Interviewer: The starting design is an antibody Fv against KhpA, a bacterial RNA-binding protein.

Target: MVTMEEELIAYIARALVDRPGEVTVTKSPGEGLEILQLRVASEDVGKVIGKHGRIARALRTLLSASAHASQTRYALEIID

Starting design: VH: QVQLKQSGPGLVQPSQSLSITCTVSGFSLTDYRVHWVRQSPGKGLEWLGVIYGRGTKFYNTPFTSRLSINKDNSKSQVFFKMNSLQSNDTAIYYCARFDFELLNEPDYWGQGTLVTVSA VL: DILLTQSPVILSVSPGERVSFSCRASQSVGNHLHWYQQRTNGSPRLLIKYASYLVSGIPSRFSGSGSGTDFTLSINSVESEDIADYYCQQYFQGIITFGAGTKLELK

Structure prediction before any mutation:
Amino acid sequence: MVTMEEELIAYIARALVDRPGEVTVTKSPGEGLEILQLRVASEDVGKVIGKHGRIARALRTLLSASAHASQTRYALEIID
Amino acid sequence: QVQLKQSGPGLVQPSQSLSITCTVSGFSLTDYRVHWVRQSPGKGLEWLGVIYGRGTKFYNTPFTSRLSINKDNSKSQVFFKMNSLQSNDTAIYYCARFDFELLNEPDYWGQGTLVTVSA
Amino acid sequence: DILLTQSPVILSVSPGERVSFSCRASQSVGNHLHWYQQRTNGSPRLLIKYASYLVSGIPSRFSGSGSGTDFTLSINSVESEDIADYYCQQYFQGIITFGAGTKLELK
């Protein structure tokens, strides 16, 4: 099942990139931590990381806020 | 059996270039990114850059003008080149596959290449 | 950039003692903080991912805790094979930073 957090990250990433059809979010299950893998087209990696990593940090902040409400912790990894 | 094997140690004259080949086995370079890290007495462990599975590259800011990372996926080789070396570039250079996508998996490091820049 | 400050610089302990290593980040890194061991003449070895998750094959005497800016690595009963340097690392996409390390030595 796709979680709200996966859908949220995918939605934001699609708004930031030039090739939204290549955006996918998957997760590796773990005990108490779920690692979300955001895949984008190679030319779009910089758009989801952002200058000095500030976009990636904002995405992590959103996930931390969701984790507080849901008691599930998230980590975010960006891949091409 | 994931392995990263690096070309051997080097003595480099000031202002010359450094080249290191990292040959990987047990995984495909199209599926994993490879990082470069160096370690020196003056600066400790210092991340230099990364090449992603589909070729995206990022270099740490101080190195953007003189660092080049490339790869040949079919040969399972990653190529590290750094220009204009000075004595403070003396360090052990590592290639590494960090694996933060799976919670319990280790990362994998090459054996290191000692690079000495003569004074 | 995020600066990781490790303290103390050197820990000297007797075998069997509990020891703790401190890492402080200049900005919050959430749970994106990892711990490495490096023995003399060895490559770094990952011990702990995401502040508290023990990597497969690492002895259970190692543990990690913390979030945000303050992190701790602990060894609950030090063994002679634990003599090494210990580093924290944070990873943002595009930027990785390491602490300067803490040396563990036996009395």

Numbering runs sequentially along each chain, with HC for heavy and LC for light. How does it sit?

Designer: HC loops cover the target's end, Glu77 to Asp80, and its helical Val45 and Ile49. LC loops lie against target Arg60 and the strand residues Leu33, Ile35 and Ala75. All structures and binding outcomes here are computational estimates, not measurements.

Interviewer: The first candidate swaps LC His32 to Leu. The histidine hydrogen-bonds to target Arg60 and also rests against Ala75 and Leu76.

Designer: It is a far poorer predicted binder, with no reliable pose. Leucine probably cannot replace a flat, polar ring beside the arginine.

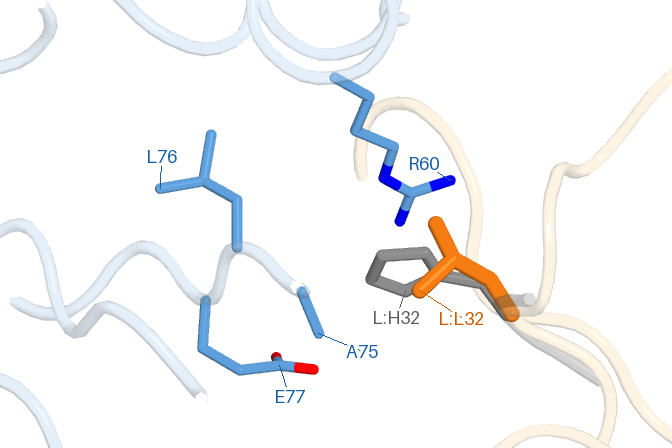
LC His32 to Leu is overlaid on the earlier pose by target Arg60, Ala75 and Leu76, with the old side chain gray, the new orange and the target blue. The close-ups each come from a single predicted structure, whose polar contacts are dashed; some don't hold up in repeat predictions, and the text doesn't count them.

Interviewer: What about HC Tyr52 to Lys with HC Arg54 to Ser? Both touch target Asp80; the tyrosine also meets Ile79, and the arginine bonds to Val40's backbone.

Designer: Expect a much weaker binder. No convincing pose emerges, so a positive charge near target Asp80 apparently cannot make up for what is removed.

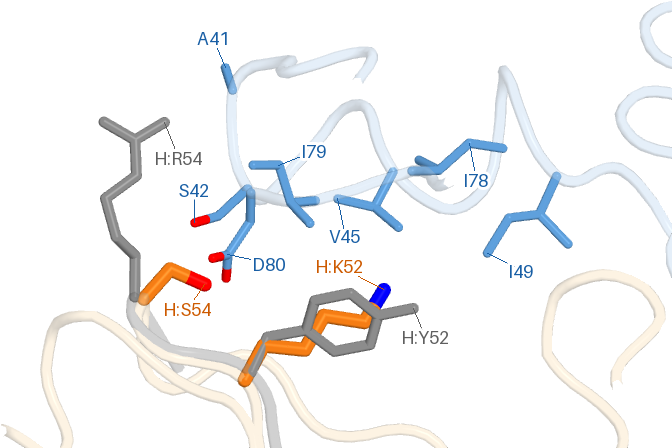
HC Tyr52 to Lys and Arg54 to Ser are overlaid on the earlier pose near target Ile79 and Asp80.

Interviewer: Suppose we take HC Gly53 to Ala, HC Arg54 to Asn and LC Tyr91 to His. Gly53 grazes target Asp80 beside Arg54, while Tyr91's backbone bonds to target Arg60.

Designer: That is a far poorer predicted binder. Its placement is too uncertain to tell which swap matters.

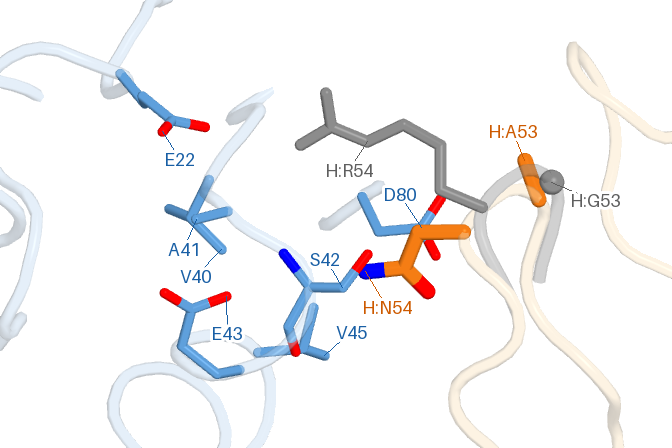
HC Gly53 to Ala and Arg54 to Asn are overlaid on the earlier pose near target Val40 and Asp80.

Interviewer: And HC Arg54 to Tyr with LC Tyr50 to Met? Besides the arginine's contacts, this involves Tyr50, which covers target Leu33, Ile35 and Ala75 and hydrogen-bonds to Glu77.

Designer: This one is expected to bind much more weakly and has no dependable pose. Methionine lacks the ring and hydroxyl, though either swap could be responsible.

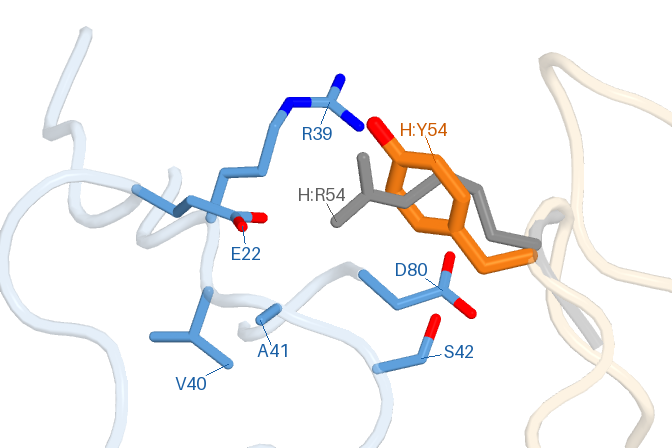
HC Arg54 to Tyr is overlaid on the earlier pose near target Arg39, Val40 and Asp80.

Interviewer: How about HC Tyr52 to Leu, Gly55 to Trp and Leu103 to Ile? Tyr52 lies on target Ile79 and Asp80, Gly55's backbone bonds to Asp80, and Leu103 touches Ile35.

Designer: The result is a far poorer predicted binder that cannot be placed reliably. Tryptophan may crowd the loop around target Asp80, but it isn't tested alone.

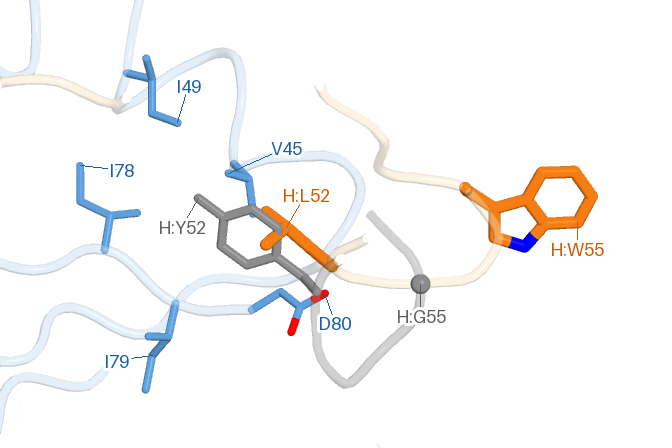
HC Tyr52 to Leu and Gly55 to Trp are overlaid on the earlier pose near target Ile79 and Asp80.

Interviewer: Consider HC Tyr52 to Gly, LC Gln27 to His and LC Phe92 to Leu. Tyr52 sits as before, Gln27 brushes target Arg57, and Phe92 leans on Arg57 and Arg60.

Designer: A much weaker binder is expected, with no trustworthy pose. Losing aromatic surface on both chains is a plausible cause.

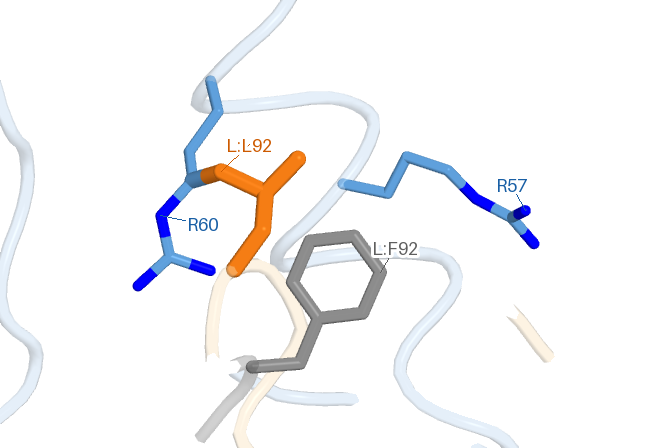
LC Phe92 to Leu is shown with target Arg57 and Arg60.

Interviewer: What of HC Arg54 to Lys, HC Thr56 to Leu and LC Phe92 to Trp? Thr56 touches target Val45 and hydrogen-bonds to Ser42 and Asp80; the others sit as described.

Designer: It is a poorer predicted binder. Trp92 adds contact with target Thr61, but Lys54 loses the Val40 bond and Leu56 keeps only Val45. The loosened hold on the target's end probably outweighs the gain.

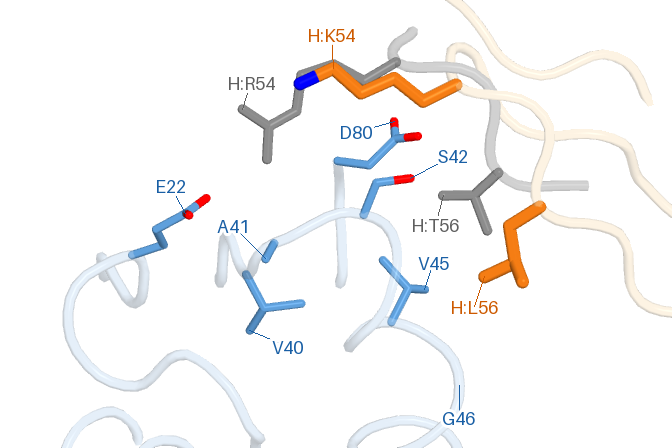
HC Arg54 to Lys and Thr56 to Leu appear with target Val40, Ser42, Val45 and Asp80.

Interviewer: Take LC His32 to Asn, at the histidine against target Arg60, Ala75 and Leu76.

Designer: It is expected to be a far weaker binder, without a credible pose. Since neither leucine nor polar asparagine substitutes, the ring itself seems important.

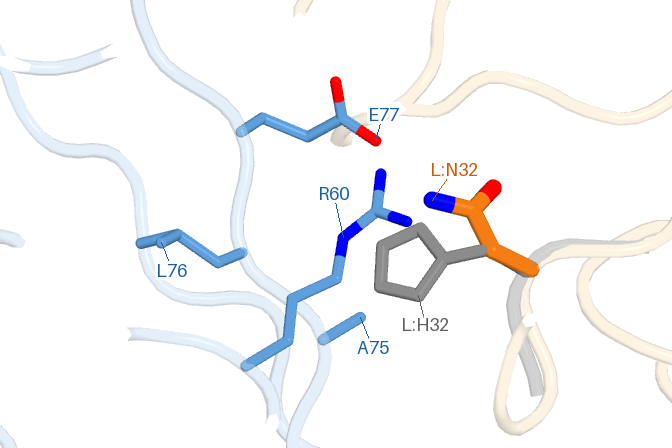
LC His32 to Asn is overlaid on the earlier pose by target Arg60, Ala75 and Leu76.

Interviewer: And HC Thr56 to Ala, at the threonine contacting target Ser42, Val45 and Asp80?

Designer: It is a far better predicted binder and becomes the working design. Alanine nestles against those same residues and keeps the backbone bond to target Asp80, while HC Arg54's backbone gains a bond to target Ser42. A smaller side chain probably lets the loop settle, which seems worth more than threonine's hydroxyl.

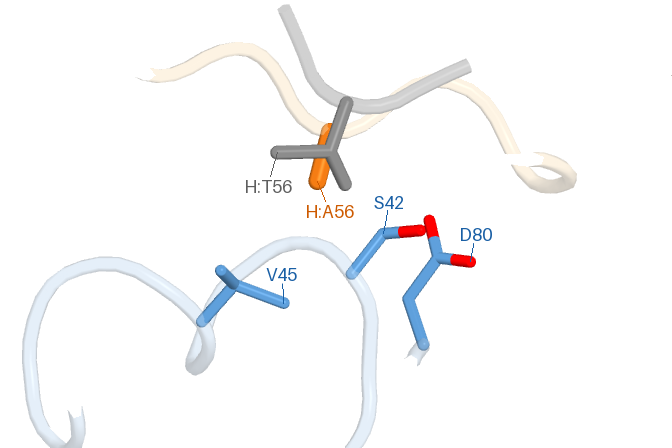
HC Thr56 to Ala is shown with target Ser42, Val45 and Asp80.

Interviewer: From there, what about HC Tyr52 to Asp, HC Phe58 to Leu and LC Tyr53 to Met? Tyr52 now touches target Val45 too, Phe58 meets Ile49, and Tyr53 contacts Glu31, Leu33 and Arg73.

Designer: This is a much poorer predicted binder, and its pose is unresolved. The lost rings could matter, as could repulsion between the new aspartate and target Asp80.

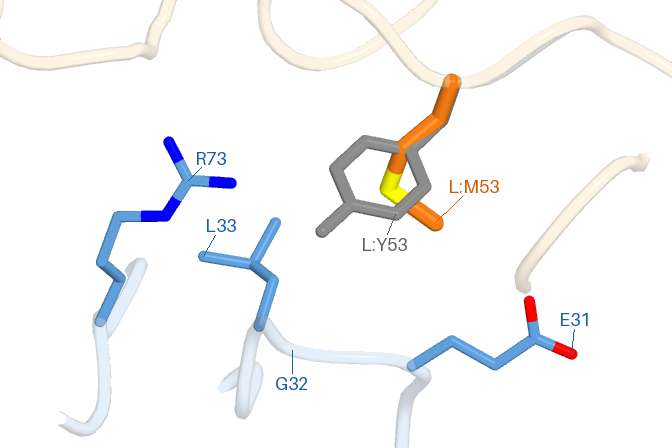
LC Tyr53 to Met is overlaid on the earlier pose near target Glu31, Leu33 and Arg73.

Interviewer: Suppose LC His32 to Tyr comes with LC Gln93 to Asp. Here His32 rests on target Arg60, Ala75 and Leu76, while Gln93 touches Gly53 and bonds to His52's backbone.

Designer: The pair is expected to give a stronger binder, and both carry forward. Tyr32 retains ring contact with target Arg60 and bonds to Leu76's backbone. Asp93 meets target Arg57, where negative charge should suit, and LC Tyr91 gains a bond to target Glu77. The credit can't be divided.

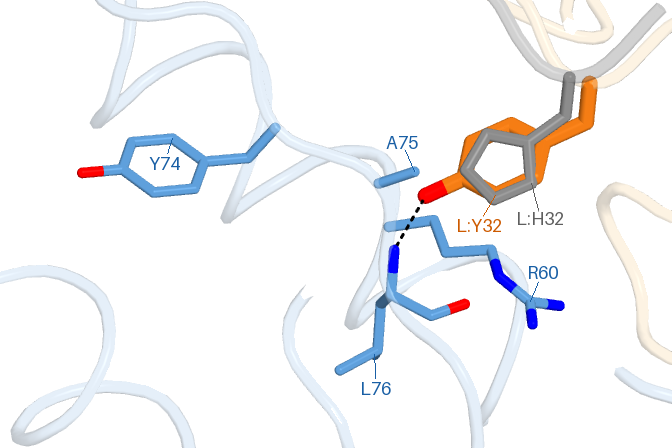
LC His32 to Tyr is shown with target Arg60, Ala75 and Leu76.

Interviewer: How do HC Arg33 to Gln, LC Tyr32 to Asn and LC Asp93 to Gln fare? Arg33 forms a salt bridge with target Glu77 and bonds to Ile78's backbone; the others sit as just described.

Designer: They make a poorer predicted binder. Gln33 keeps the backbone bond but loses the salt bridge, Asn32 hardly reaches target Arg60, and Gln93 touches what aspartate did. The missing charges and ring may each contribute.

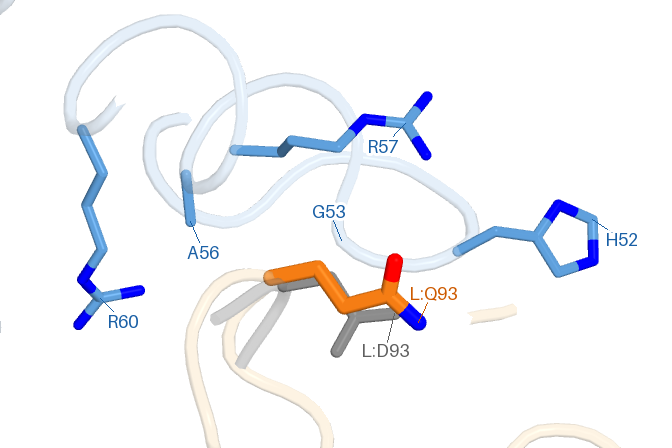
LC Asp93 to Gln is shown with target Gly53 and Arg57.

Interviewer: Then take HC Arg33 to Lys, HC Tyr52 to Phe and LC Asn31 to Leu. Arg33 holds target Glu77 and Ile78, Tyr52 covers Val45, Ile79 and Asp80, and Asn31 skims Leu33, Arg73 and Tyr74.

Designer: A stronger binder is expected, and this becomes the working design. Lys33 preserves arginine's bonds and adds target Ile79, Phe52 adds Ile78, and Leu31 settles against Arg73. Closer nonpolar packing with the charge retained may explain it, though no swap is isolated.

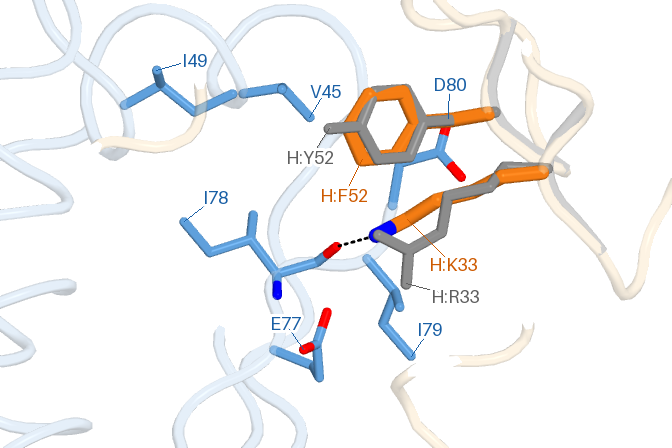
HC Arg33 to Lys and Tyr52 to Phe appear with target Val45 and Glu77 through Asp80.

Interviewer: What about LC Tyr53 to His, Tyr91 to Val and Ile95 to Lys? Tyr53 touches target Leu33, Tyr91 contacts Arg60 and Glu77, and Ile95 meets His52.

Designer: It is a comparable predicted binder, so the working design stays. LC His53 and Lys95 make no lasting contact, and Val91 keeps only its backbone bond to target Arg60. Gains by HC Phe58 on target Val45 and HC Phe100 on target Glu77 may compensate.

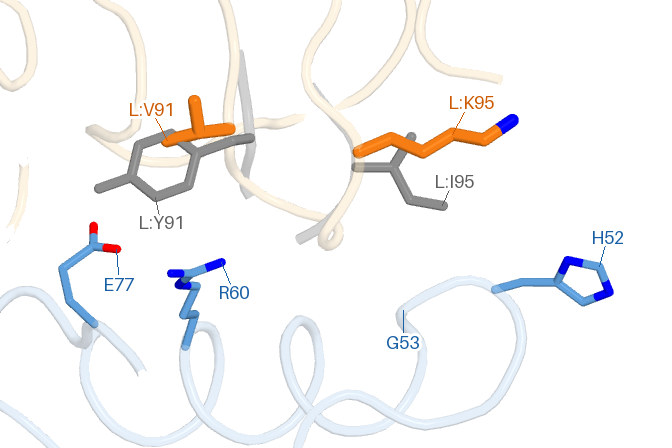
LC Tyr91 to Val and Ile95 to Lys appear with target His52, Arg60 and Glu77.

Interviewer: And HC Arg54 to Tyr, HC Glu101 to Tyr and LC Tyr53 to Glu? Arg54 bonds to target Ser42 and Asp80 near the like-charged Arg39, Glu101 touches Gln37, Ile79 and the like-charged Glu77, and Tyr53 meets Leu33.

Designer: That is a far poorer predicted binder. Both like-charge pairings disappear and Glu53 forms a salt bridge with target Arg73, but HC positions 54 through 56 lose their hydrogen bonds to target Asp80. That network probably matters more than tidier charges.

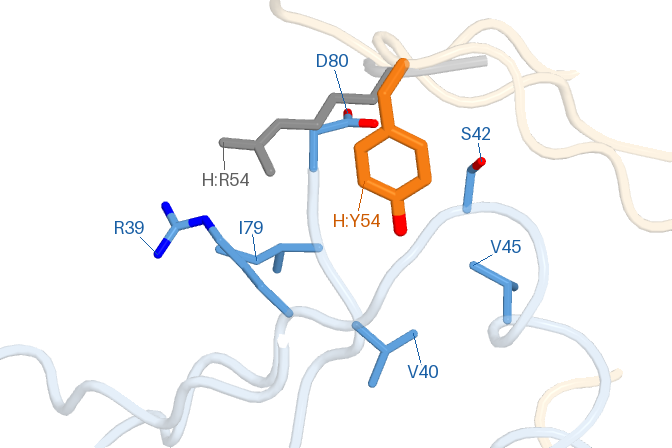
HC Arg54 to Tyr is shown with target Ser42, Val45 and Asp80.

Interviewer: Consider HC Arg54 to Tyr with LC Ser52 to Tyr and LC Phe92 to Trp. Arg54 sits as before, Ser52 grazes target Arg73, and Phe92 lies against Arg57, Arg60 and Thr61.

Designer: It is expected to be a weaker binder. LC Tyr52 rests on target Arg73, and Trp92 merely repeats phenylalanine's contacts. Tyr54 keeps its own backbone bonds but loses arginine's bond to the target Asp80 backbone, a possible cause.

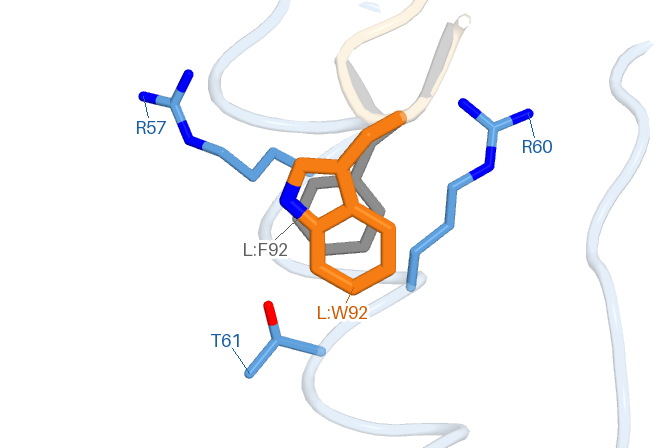
LC Phe92 to Trp is shown with target Arg57, Arg60 and Thr61.

Interviewer: Which design comes out best overall?

Designer: The one carrying HC Lys33, Phe52 and Ala56 with LC Leu31, Tyr32 and Asp93. It is a far better predicted binder than the start, with a confidently modelled interface.

Final design: VH: QVQLKQSGPGLVQPSQSLSITCTVSGFSLTDYKVHWVRQSPGKGLEWLGVIFGRGAKFYNTPFTSRLSINKDNSKSQVFFKMNSLQSNDTAIYYCARFDFELLNEPDYWGQGTLVTVSA VL: DILLTQSPVILSVSPGERVSFSCRASQSVGLYLHWYQQRTNGSPRLLIKYASYLVSGIPSRFSGSGSGTDFTLSINSVESEDIADYYCQQYFDGIITFGAGTKLELK

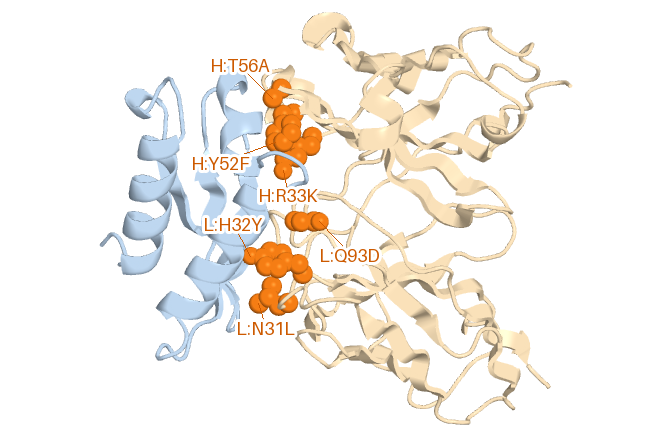
The whole final complex shows the target in pale blue, the binder in pale orange and the changed side chains as orange spheres.

Interviewer: What does this target want from a binder?

Designer: The predictions favor an HC loop whose backbone bonds to target Asp80, with a small residue at 56, an aromatic at 52 against target Val45 and Ile79, and arginine at 54. They also favor a positive HC 33 facing target Glu77, rings at LC 32 and 92 against target Arg60, and LC Tyr50 over the target's strands. Leu31 and Asp93 on the LC fit too, though neither is tested alone.

They argue against leucine or asparagine at LC 32 and, from combined swaps only, against replacing HC Arg54, removing the ring at HC 52 or adding bulk at HC 55 and 56.